The starting design is a 63-residue minibinder that rests its first and third helices against Mini-ribonuclease 3 from Fervidobacterium. Every structure and binding effect described here comes from computation, not measurement.

Target sequence: MPQEMWKEEKNQVQPEAFEVFPEPSVNVEELSSDALAYLGDAVYNLYIKLYVLKDIKARELHRLSNTYVSREGQSKALDKILPILTEKEKDIVRRGMNSKSARKHGNDRLYIKSTGFEALIGYLYLTDKRRLAFLLKEGIRWEEV

Starting binder sequence: NPIARMLGNLREVLGPDDEEYFQLVKARFIELVRENGLDPDDPSDETAVSEQLAAAMRWARRQ

In silico complex, binder last:
Amino acid sequence: MPQEMWKEEKNQVQPEAFEVFPEPSVNVEELSSDALAYLGDAVYNLYIKLYVLKDIKARELHRLSNTYVSREGQSKALDKILPILTEKEKDIVRRGMNSKSARKHGNDRLYIKSTGFEALIGYLYLTDKRRLAFLLKEGIRWEEV
Amino acid sequence: NPIARMLGNLREVLGPDDEEYFQLVKARFIELVRENGLDPDDPSDETAVSEQLAAAMRWARRQ
């Protein structure tokens, strides 16, 4: 009892290692592609909001972030990273593109690609944040030389 | 062979006008894999190999 209480408090109160987000107790490999995309949507939006954040009006922040979080922006990012994906990562993208939600929008290629992209982000957020960070940085380099 | 597979994936997304770019990427990618002592047949090197392809692609764009 006291030791378990102490461990919980210690784990929650680590000043140099504070964790904002909870760690869900899930088997990631058993999550549906729609669940992965649900998570990936939030993760990518937060990543982009932080990426463009500066001391300007919120209207401009929304304009800047939308170039990346739109279906067009996500499709461009996915196309950019496709050549560097591992076989597992490509399988996650394909699963996402064949998900129940993506099939409901079968005539909307950008929606289908965005679902695959978001599923990959959700998967890597839960399994390999270092890999996620690398791929996101590569994916948003539209015109970098 | 992961190198051949990744280069195949790159060729699939490139158009017919990208042949010079592809050959630059291929040559540089192979160099970087060797220079970094990566084993393309070792699954534990797969992400490091991916990082070298990304670097080769960035380099080739500047040529």

On binder helix 1, M6 and L10 lie against target I84 and P83, respectively, and R5 forms a salt bridge with target E87. On helix 3, L53 and M57 cover the same hydrophobic pair, while A54 fits among target I84, F134 and E138. Binder S50 hydrogen-bonds to the target's R131 and I84 backbone, and E46 to its E87 backbone. Binder E51 and R58 form salt bridges with target R130 and E138.

Each design modifies the baseline, meaning the best design so far. Substitutions are always in the binder, and residues numbered 80 or above belong to the target.

## Design 1

The bottom line on E20→P, F22→Y and M57→L is that predicted binding is essentially unaffected. Positions 20 and 22, on helix 2, make no lasting target contact before or after. M57 rests on target P83, whereas the shorter leucine only grazes P83 and I84. The baseline stays.

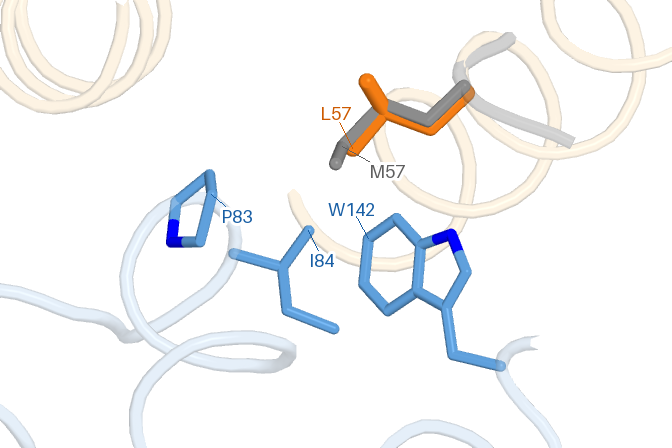
M57→L is shown with the old side chain in gray, the new one in orange, and target P83, I84 and W142 in blue. Throughout, dashed lines are the polar contacts of just the one model drawn; some don't hold up in repeat predictions, and the text doesn't count them.

## Design 2

The M6→F, M57→L variant is predicted to be a stronger binder than the baseline. Where M6 meets only target I84, the phenylalanine also reaches L85 and T86. L57 just brushes I84, and binder R5 loses its salt bridge. The broad aromatic ring plausibly supplies the gain, although it is not tested alone. Both substitutions enter the baseline.

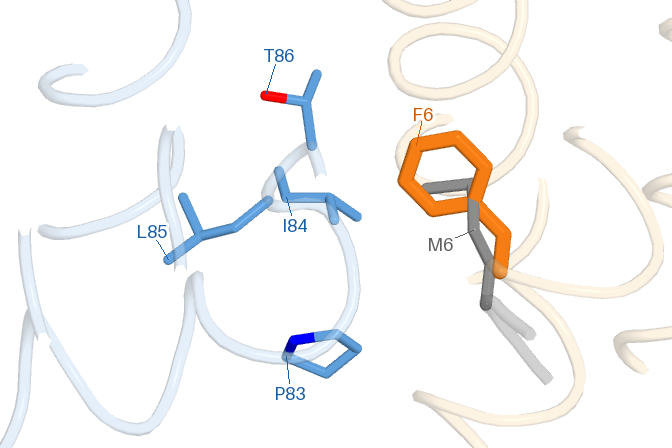
M6→F is shown beside target P83, I84, L85 and T86.

## Design 3

With V13→A and T47→D in place, the binder is expected to hold the target more loosely. On helix 1, A13 settles against target P83, which valine only skims. On helix 3, T47's packing against R131 gives way to a carboxylate near the acidic E89 and D128, and binder E46 loses its backbone hydrogen bond. Repulsion may contribute, but the two effects cannot be separated. Neither substitution is kept.

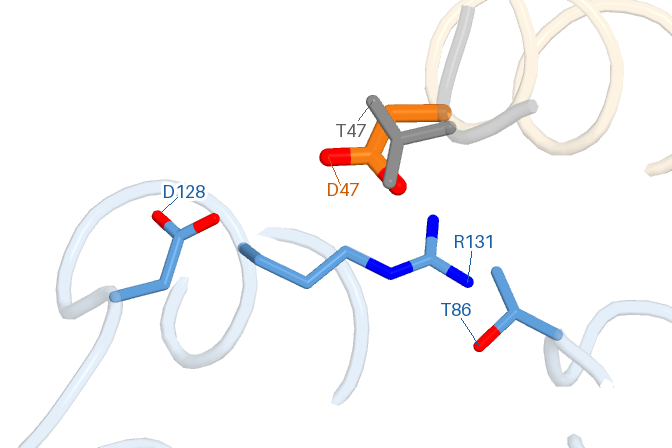
T47→D is shown with target T86, D128 and R131.

## Design 4

For E12→D, A27→R and T47→D, the result is little change in predicted binding. Positions 12 and 27 stay off the interface. D47 meets the same acids and E46 again loses its hydrogen bond, but binder N9 gains one to the P83 backbone and L53 gains packing against P83. Either these compensate or D47 costs little. The baseline is unchanged.

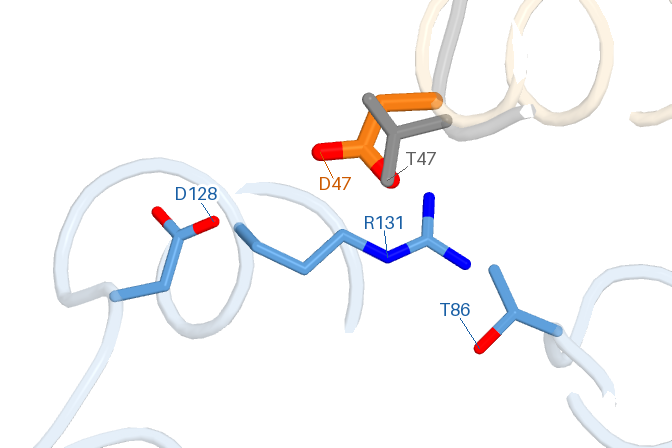
Target T86, D128 and R131 are drawn around T47→D.

## Design 5

The F6→A, A54→L variant is modelled as a far weaker binder than the baseline and is discarded. No reliable pose emerges, so only the old contacts offer clues. Alanine removes the ring that covers target I84, L85 and T86, while leucine may overfill the space among I84, F134 and E138.

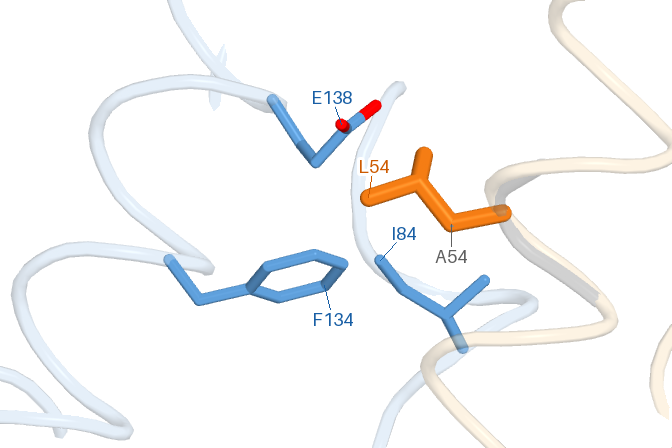
A54→L is overlaid on the baseline pose with target I84, F134 and E138.

## Design 6

Once L53→V and L57→V are made, the predicted hold on the target is much looser. V53 still meets target I84, but V57 loses leucine's light touch there. Binder F6 also loses packing with T86, and N9 with K90. Valine is shorter and less suited to helices than leucine, so two in helix 3 may disturb how the binder sits. Both leucines stay.

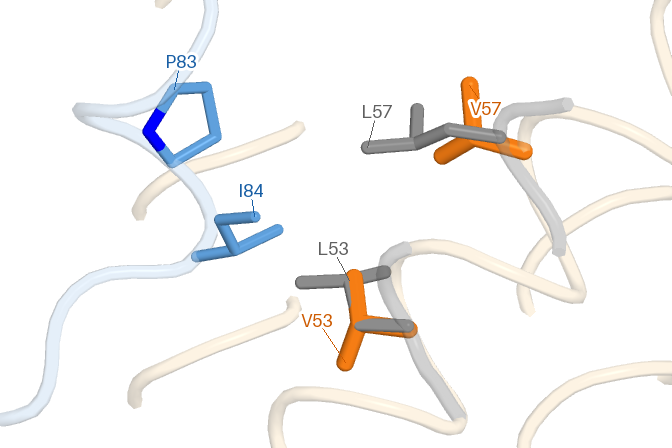
L53→V and L57→V are shown with target P83 and I84.

## Design 7

The bottom line on E46→L, T47→E and A54→E is far poorer predicted binding. The pose is uncertain, but leucine cannot reproduce E46's hydrogen bond to the target backbone. The new glutamates would also approach target acids, with E54 beside E138 in otherwise hydrophobic surroundings. None is carried forward.

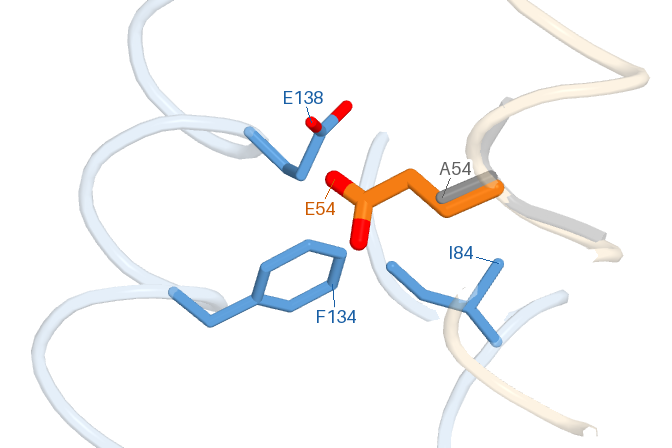
A54→E is overlaid on the baseline pose near target I84, F134 and E138.

## Design 8

The P16→G, T47→D, E51→S variant is computed to be a much weaker binder than the baseline, which stands. D47 again lies near like charges, and S51 gives up glutamate's salt bridge to R130 while scarcely reaching F134. Position 16 contacts nothing steadily, though glycine may loosen its loop. Since design 4 tolerates D47, the other substitutions probably contribute.

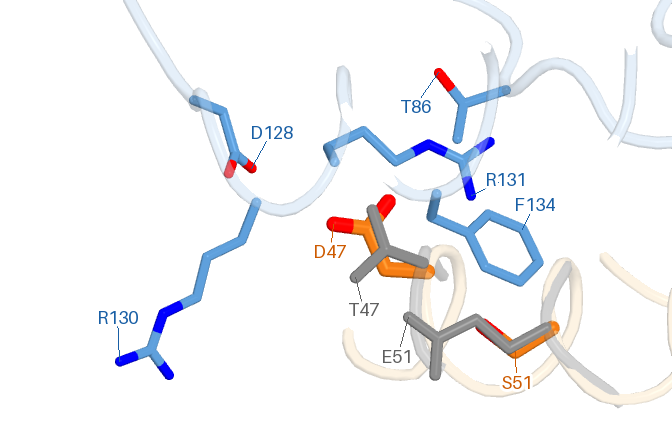
T47→D and E51→S are shown with target T86, D128, R130, R131 and F134.

## Design 9

With L10→Y and S50→A, the binder is expected to bind far more loosely, and it cannot be placed with confidence. Alanine lacks the hydroxyl through which S50 bonds to target R131 and the I84 backbone. Tyrosine may also be too bulky for leucine's place against P83. Both are dropped.

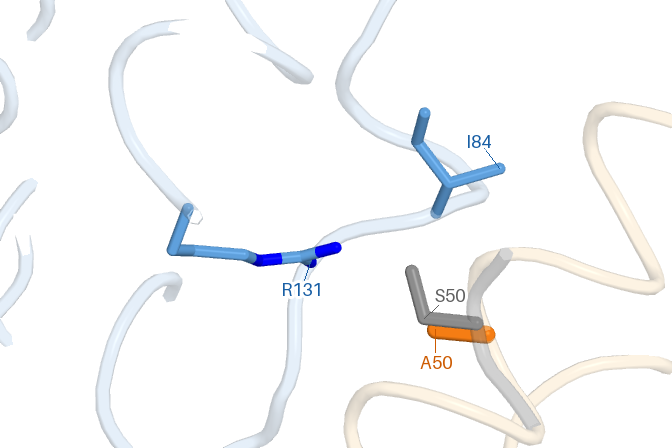
S50→A is shown beside target I84 and R131.

## Design 10

For E12→D and V13→A, the outcome is about the same predicted binding. Position 12 remains off the interface, and alanine, like valine, only skims target P83. Little contact is at stake, which suggests that V13→A alone does not explain design 3. The baseline stays.

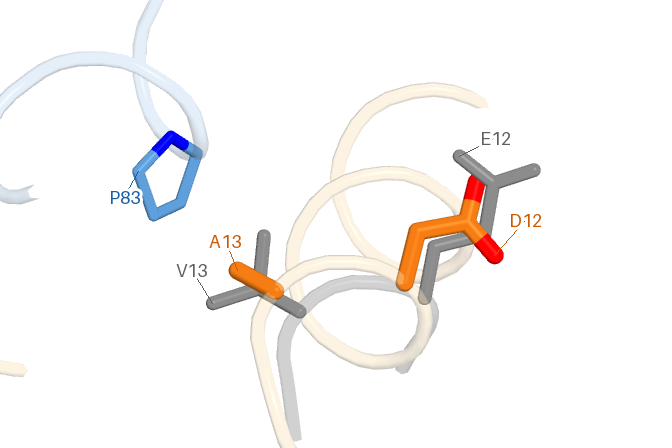
V13→A and E12→D are shown with target P83.

## Design 11

The R5→E, E51→N, R58→S variant is predicted to be a far weaker binder than the baseline. E5 places negative charge beside target E87. N51 keeps F134 but trades the R130 salt bridge for a hydrogen bond to R131, and S58 loses the bridge to E138. Binder L57 and R61 engage E138 instead, while F6 and N9 lose contacts. Poorer charge pairing is a likely cause, and the variant is set aside.

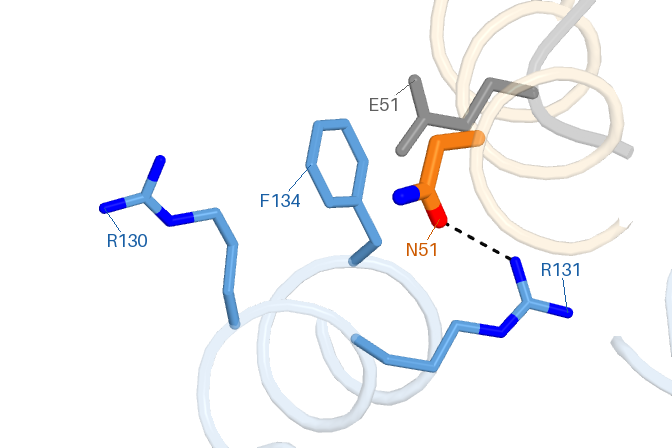
E51→N is shown with target R130, R131 and F134.

## Design 12

Once E12→D, E20→P and V49→F are introduced, the binder is expected to bind more tightly. None of these positions, one on each helix, touches the target steadily before or after. Elsewhere, binder F6 loses T86 and E46 comes near the like charge of E87, so the contacts do not explain the gain. All three substitutions join the baseline.

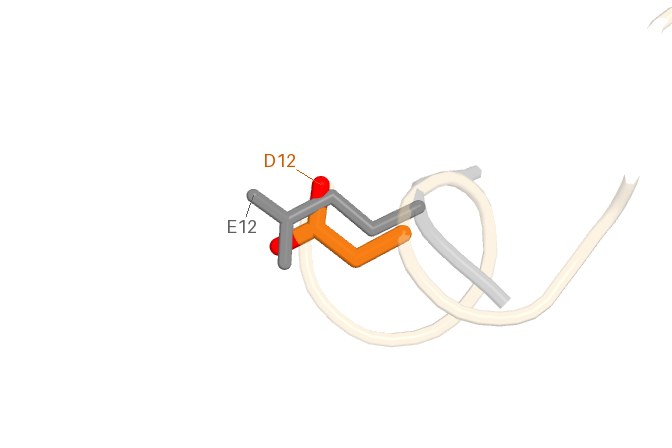
E12→D is shown with no target residue near enough to draw.

## Design 13

The bottom line on R5→L, A54→I and R58→K is much poorer computed binding. L5 lies against target T86 and E87, and K58 preserves the E138 salt bridge. I54, however, loses F134, while binder L10 leaves P83 and E46 loses its backbone hydrogen bond. Extra bulk at 54 may shift the binder, though its effect is not isolated. None is kept.

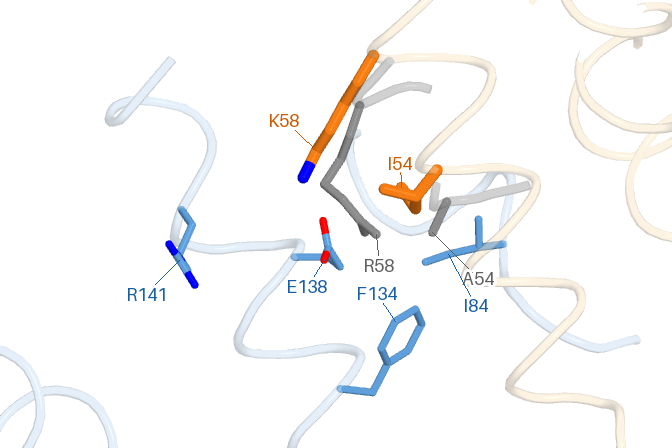
A54→I and R58→K are shown with target I84, F134, E138 and R141.

## Design 14

The E46→Q, E51→L variant is modelled as a far weaker binder than the baseline, with no dependable pose. In the baseline, E46 meets target T86 and bonds to the E87 backbone, and E51 rests on F134. A carboxylate may accept that bond better than an amide, despite E87's nearby charge. Both glutamates stay.

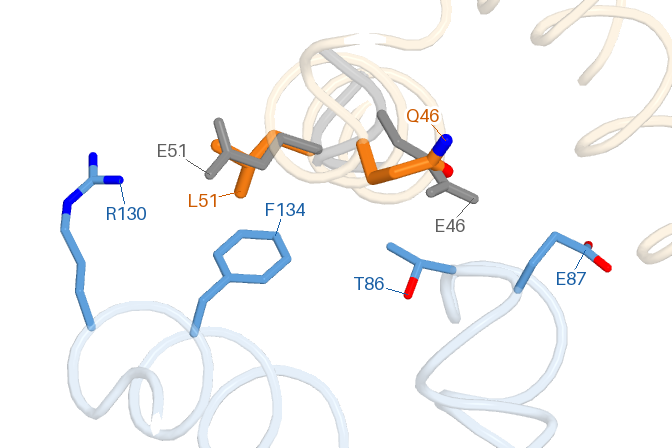
E46→Q and E51→L are overlaid on the baseline pose with target T86, E87, R130 and F134.

## Design 15

With N9→W and L10→S, predicted binding becomes much looser. N9 hydrogen-bonds to target K90 and the L85 backbone. Tryptophan loses both bonds, although it bonds to the L82 backbone and lies against L82, P83 and K90. The small, polar S10 hardly reaches P83. The new contacts apparently fail to repay these losses, and the baseline stands.

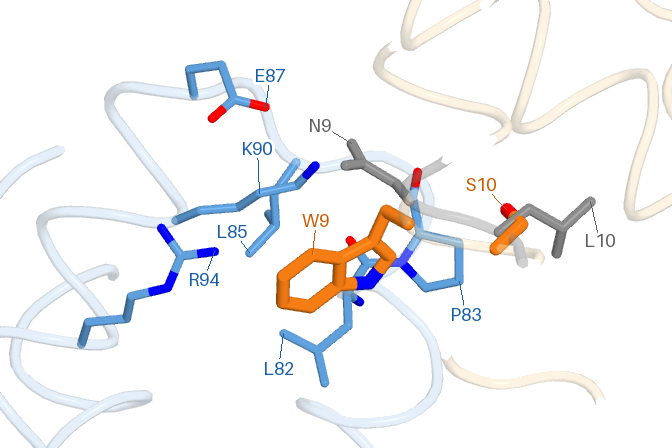
N9→W and L10→S are shown with target L82, P83, L85 and K90.

## Design 16

For N9→Y and L10→M, the result is poorer predicted binding. Tyrosine covers target L82, P83 and K90 without asparagine's hydrogen bonds, methionine only brushes P83, and binder V13 loses its packing there. As in design 15, bulk seems a poor exchange for polar bonds and a close fit on P83. Neither is retained.

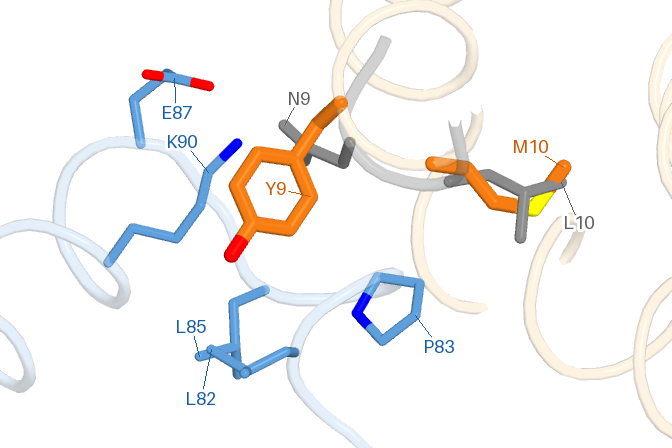
N9→Y and L10→M are shown with target L82, P83, L85 and K90.

## Design 17

The F6→L, E51→A variant is expected to be a much weaker binder than the baseline and is discarded. L6 keeps target I84 but loses L85, while A51 still meets F134. Binder E46 loses its backbone hydrogen bond and T47 its contact with R131, suggesting that the smaller side chains unsettle the wider interface.

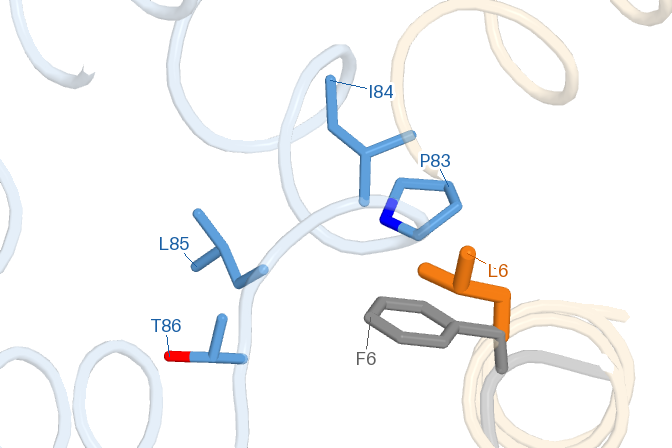
F6→L is shown beside target P83, I84, L85 and T86.

## Design 18

Once T47→F and L57→M are made, the binder is predicted to bind about as before. F47 keeps target R131 and adds T86, M57 sits more fully on P83, and binder F6 regains T86. Loss of E46's backbone hydrogen bond may offset this extra packing. The baseline is unchanged.

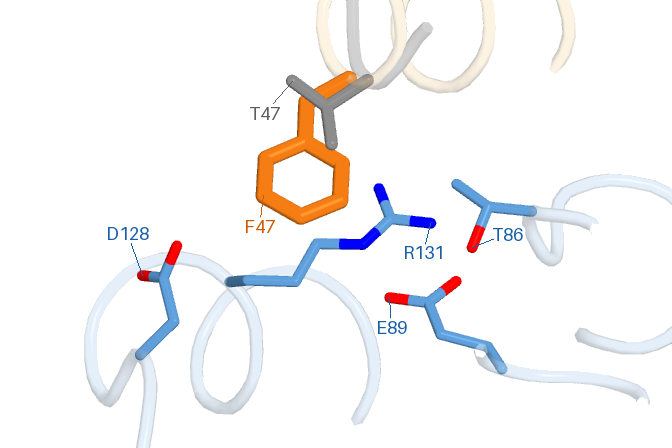
T47→F is shown with target T86, E89, D128 and R131.

## Design 19

The bottom line on L53→M and R61→K is that computed binding is largely unaffected. M53 keeps target I84 but loses P83, against which binder L57 now settles. K61 leaves the like charge of K80 and only grazes R141, W142 and E144. Both substitutions preserve side-chain character, which may explain the tolerance. Neither is carried forward.

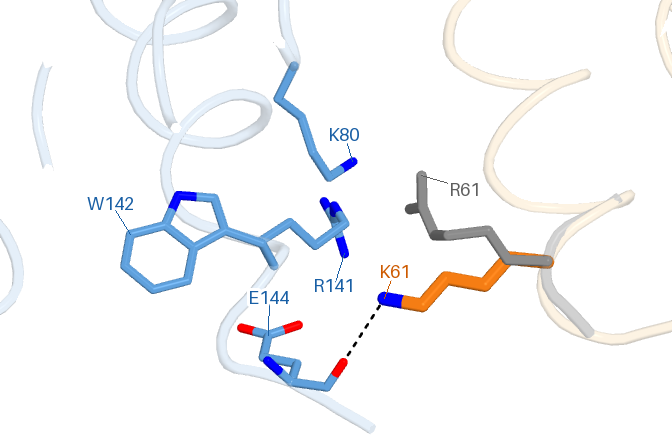
R61→K is shown with target K80, R141, W142 and E144.

## The resulting binder

The best design overall is design 12, which carries M6→F, E12→D, E20→P, V49→F and M57→L. It is predicted to bind far better than the starting design, with a confidently modelled interface.

Final binder sequence: NPIARFLGNLRDVLGPDDEPYFQLVKARFIELVRENGLDPDDPSDETAFSEQLAAALRWARRQ

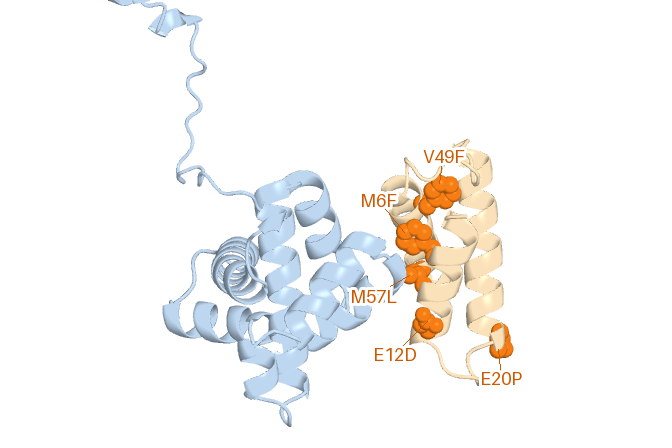
The final complex is shown with the target in pale blue, the binder in pale orange, and side chains that differ from the start as orange spheres.

Because every design combines substitutions, preferences at single positions are inferences. The predictions favor hydrophobic cover over the target stretch from L82 to L85: phenylalanine at binder position 6, leucine at 10, and leucine or methionine at 53 and 57. They also favor a small alanine at 54, against target I84, F134 and E138.

Around this core, they favor the hydrogen bonds of binder N9, E46 and S50 to the target backbone, glutamate at 51 beside F134, and a positive side chain at 58 facing E138. Positions 47 and 61 are more permissive, and changes outside the interface can help for reasons the contacts do not reveal.

The predictions argue against shrinking position 6, enlarging 54, placing aromatics at 9, replacing L10 or E51, and putting valines at both 53 and 57. They also discourage removing the groups that bond to the target backbone and, less consistently, adding acidic side chains beside the target's own.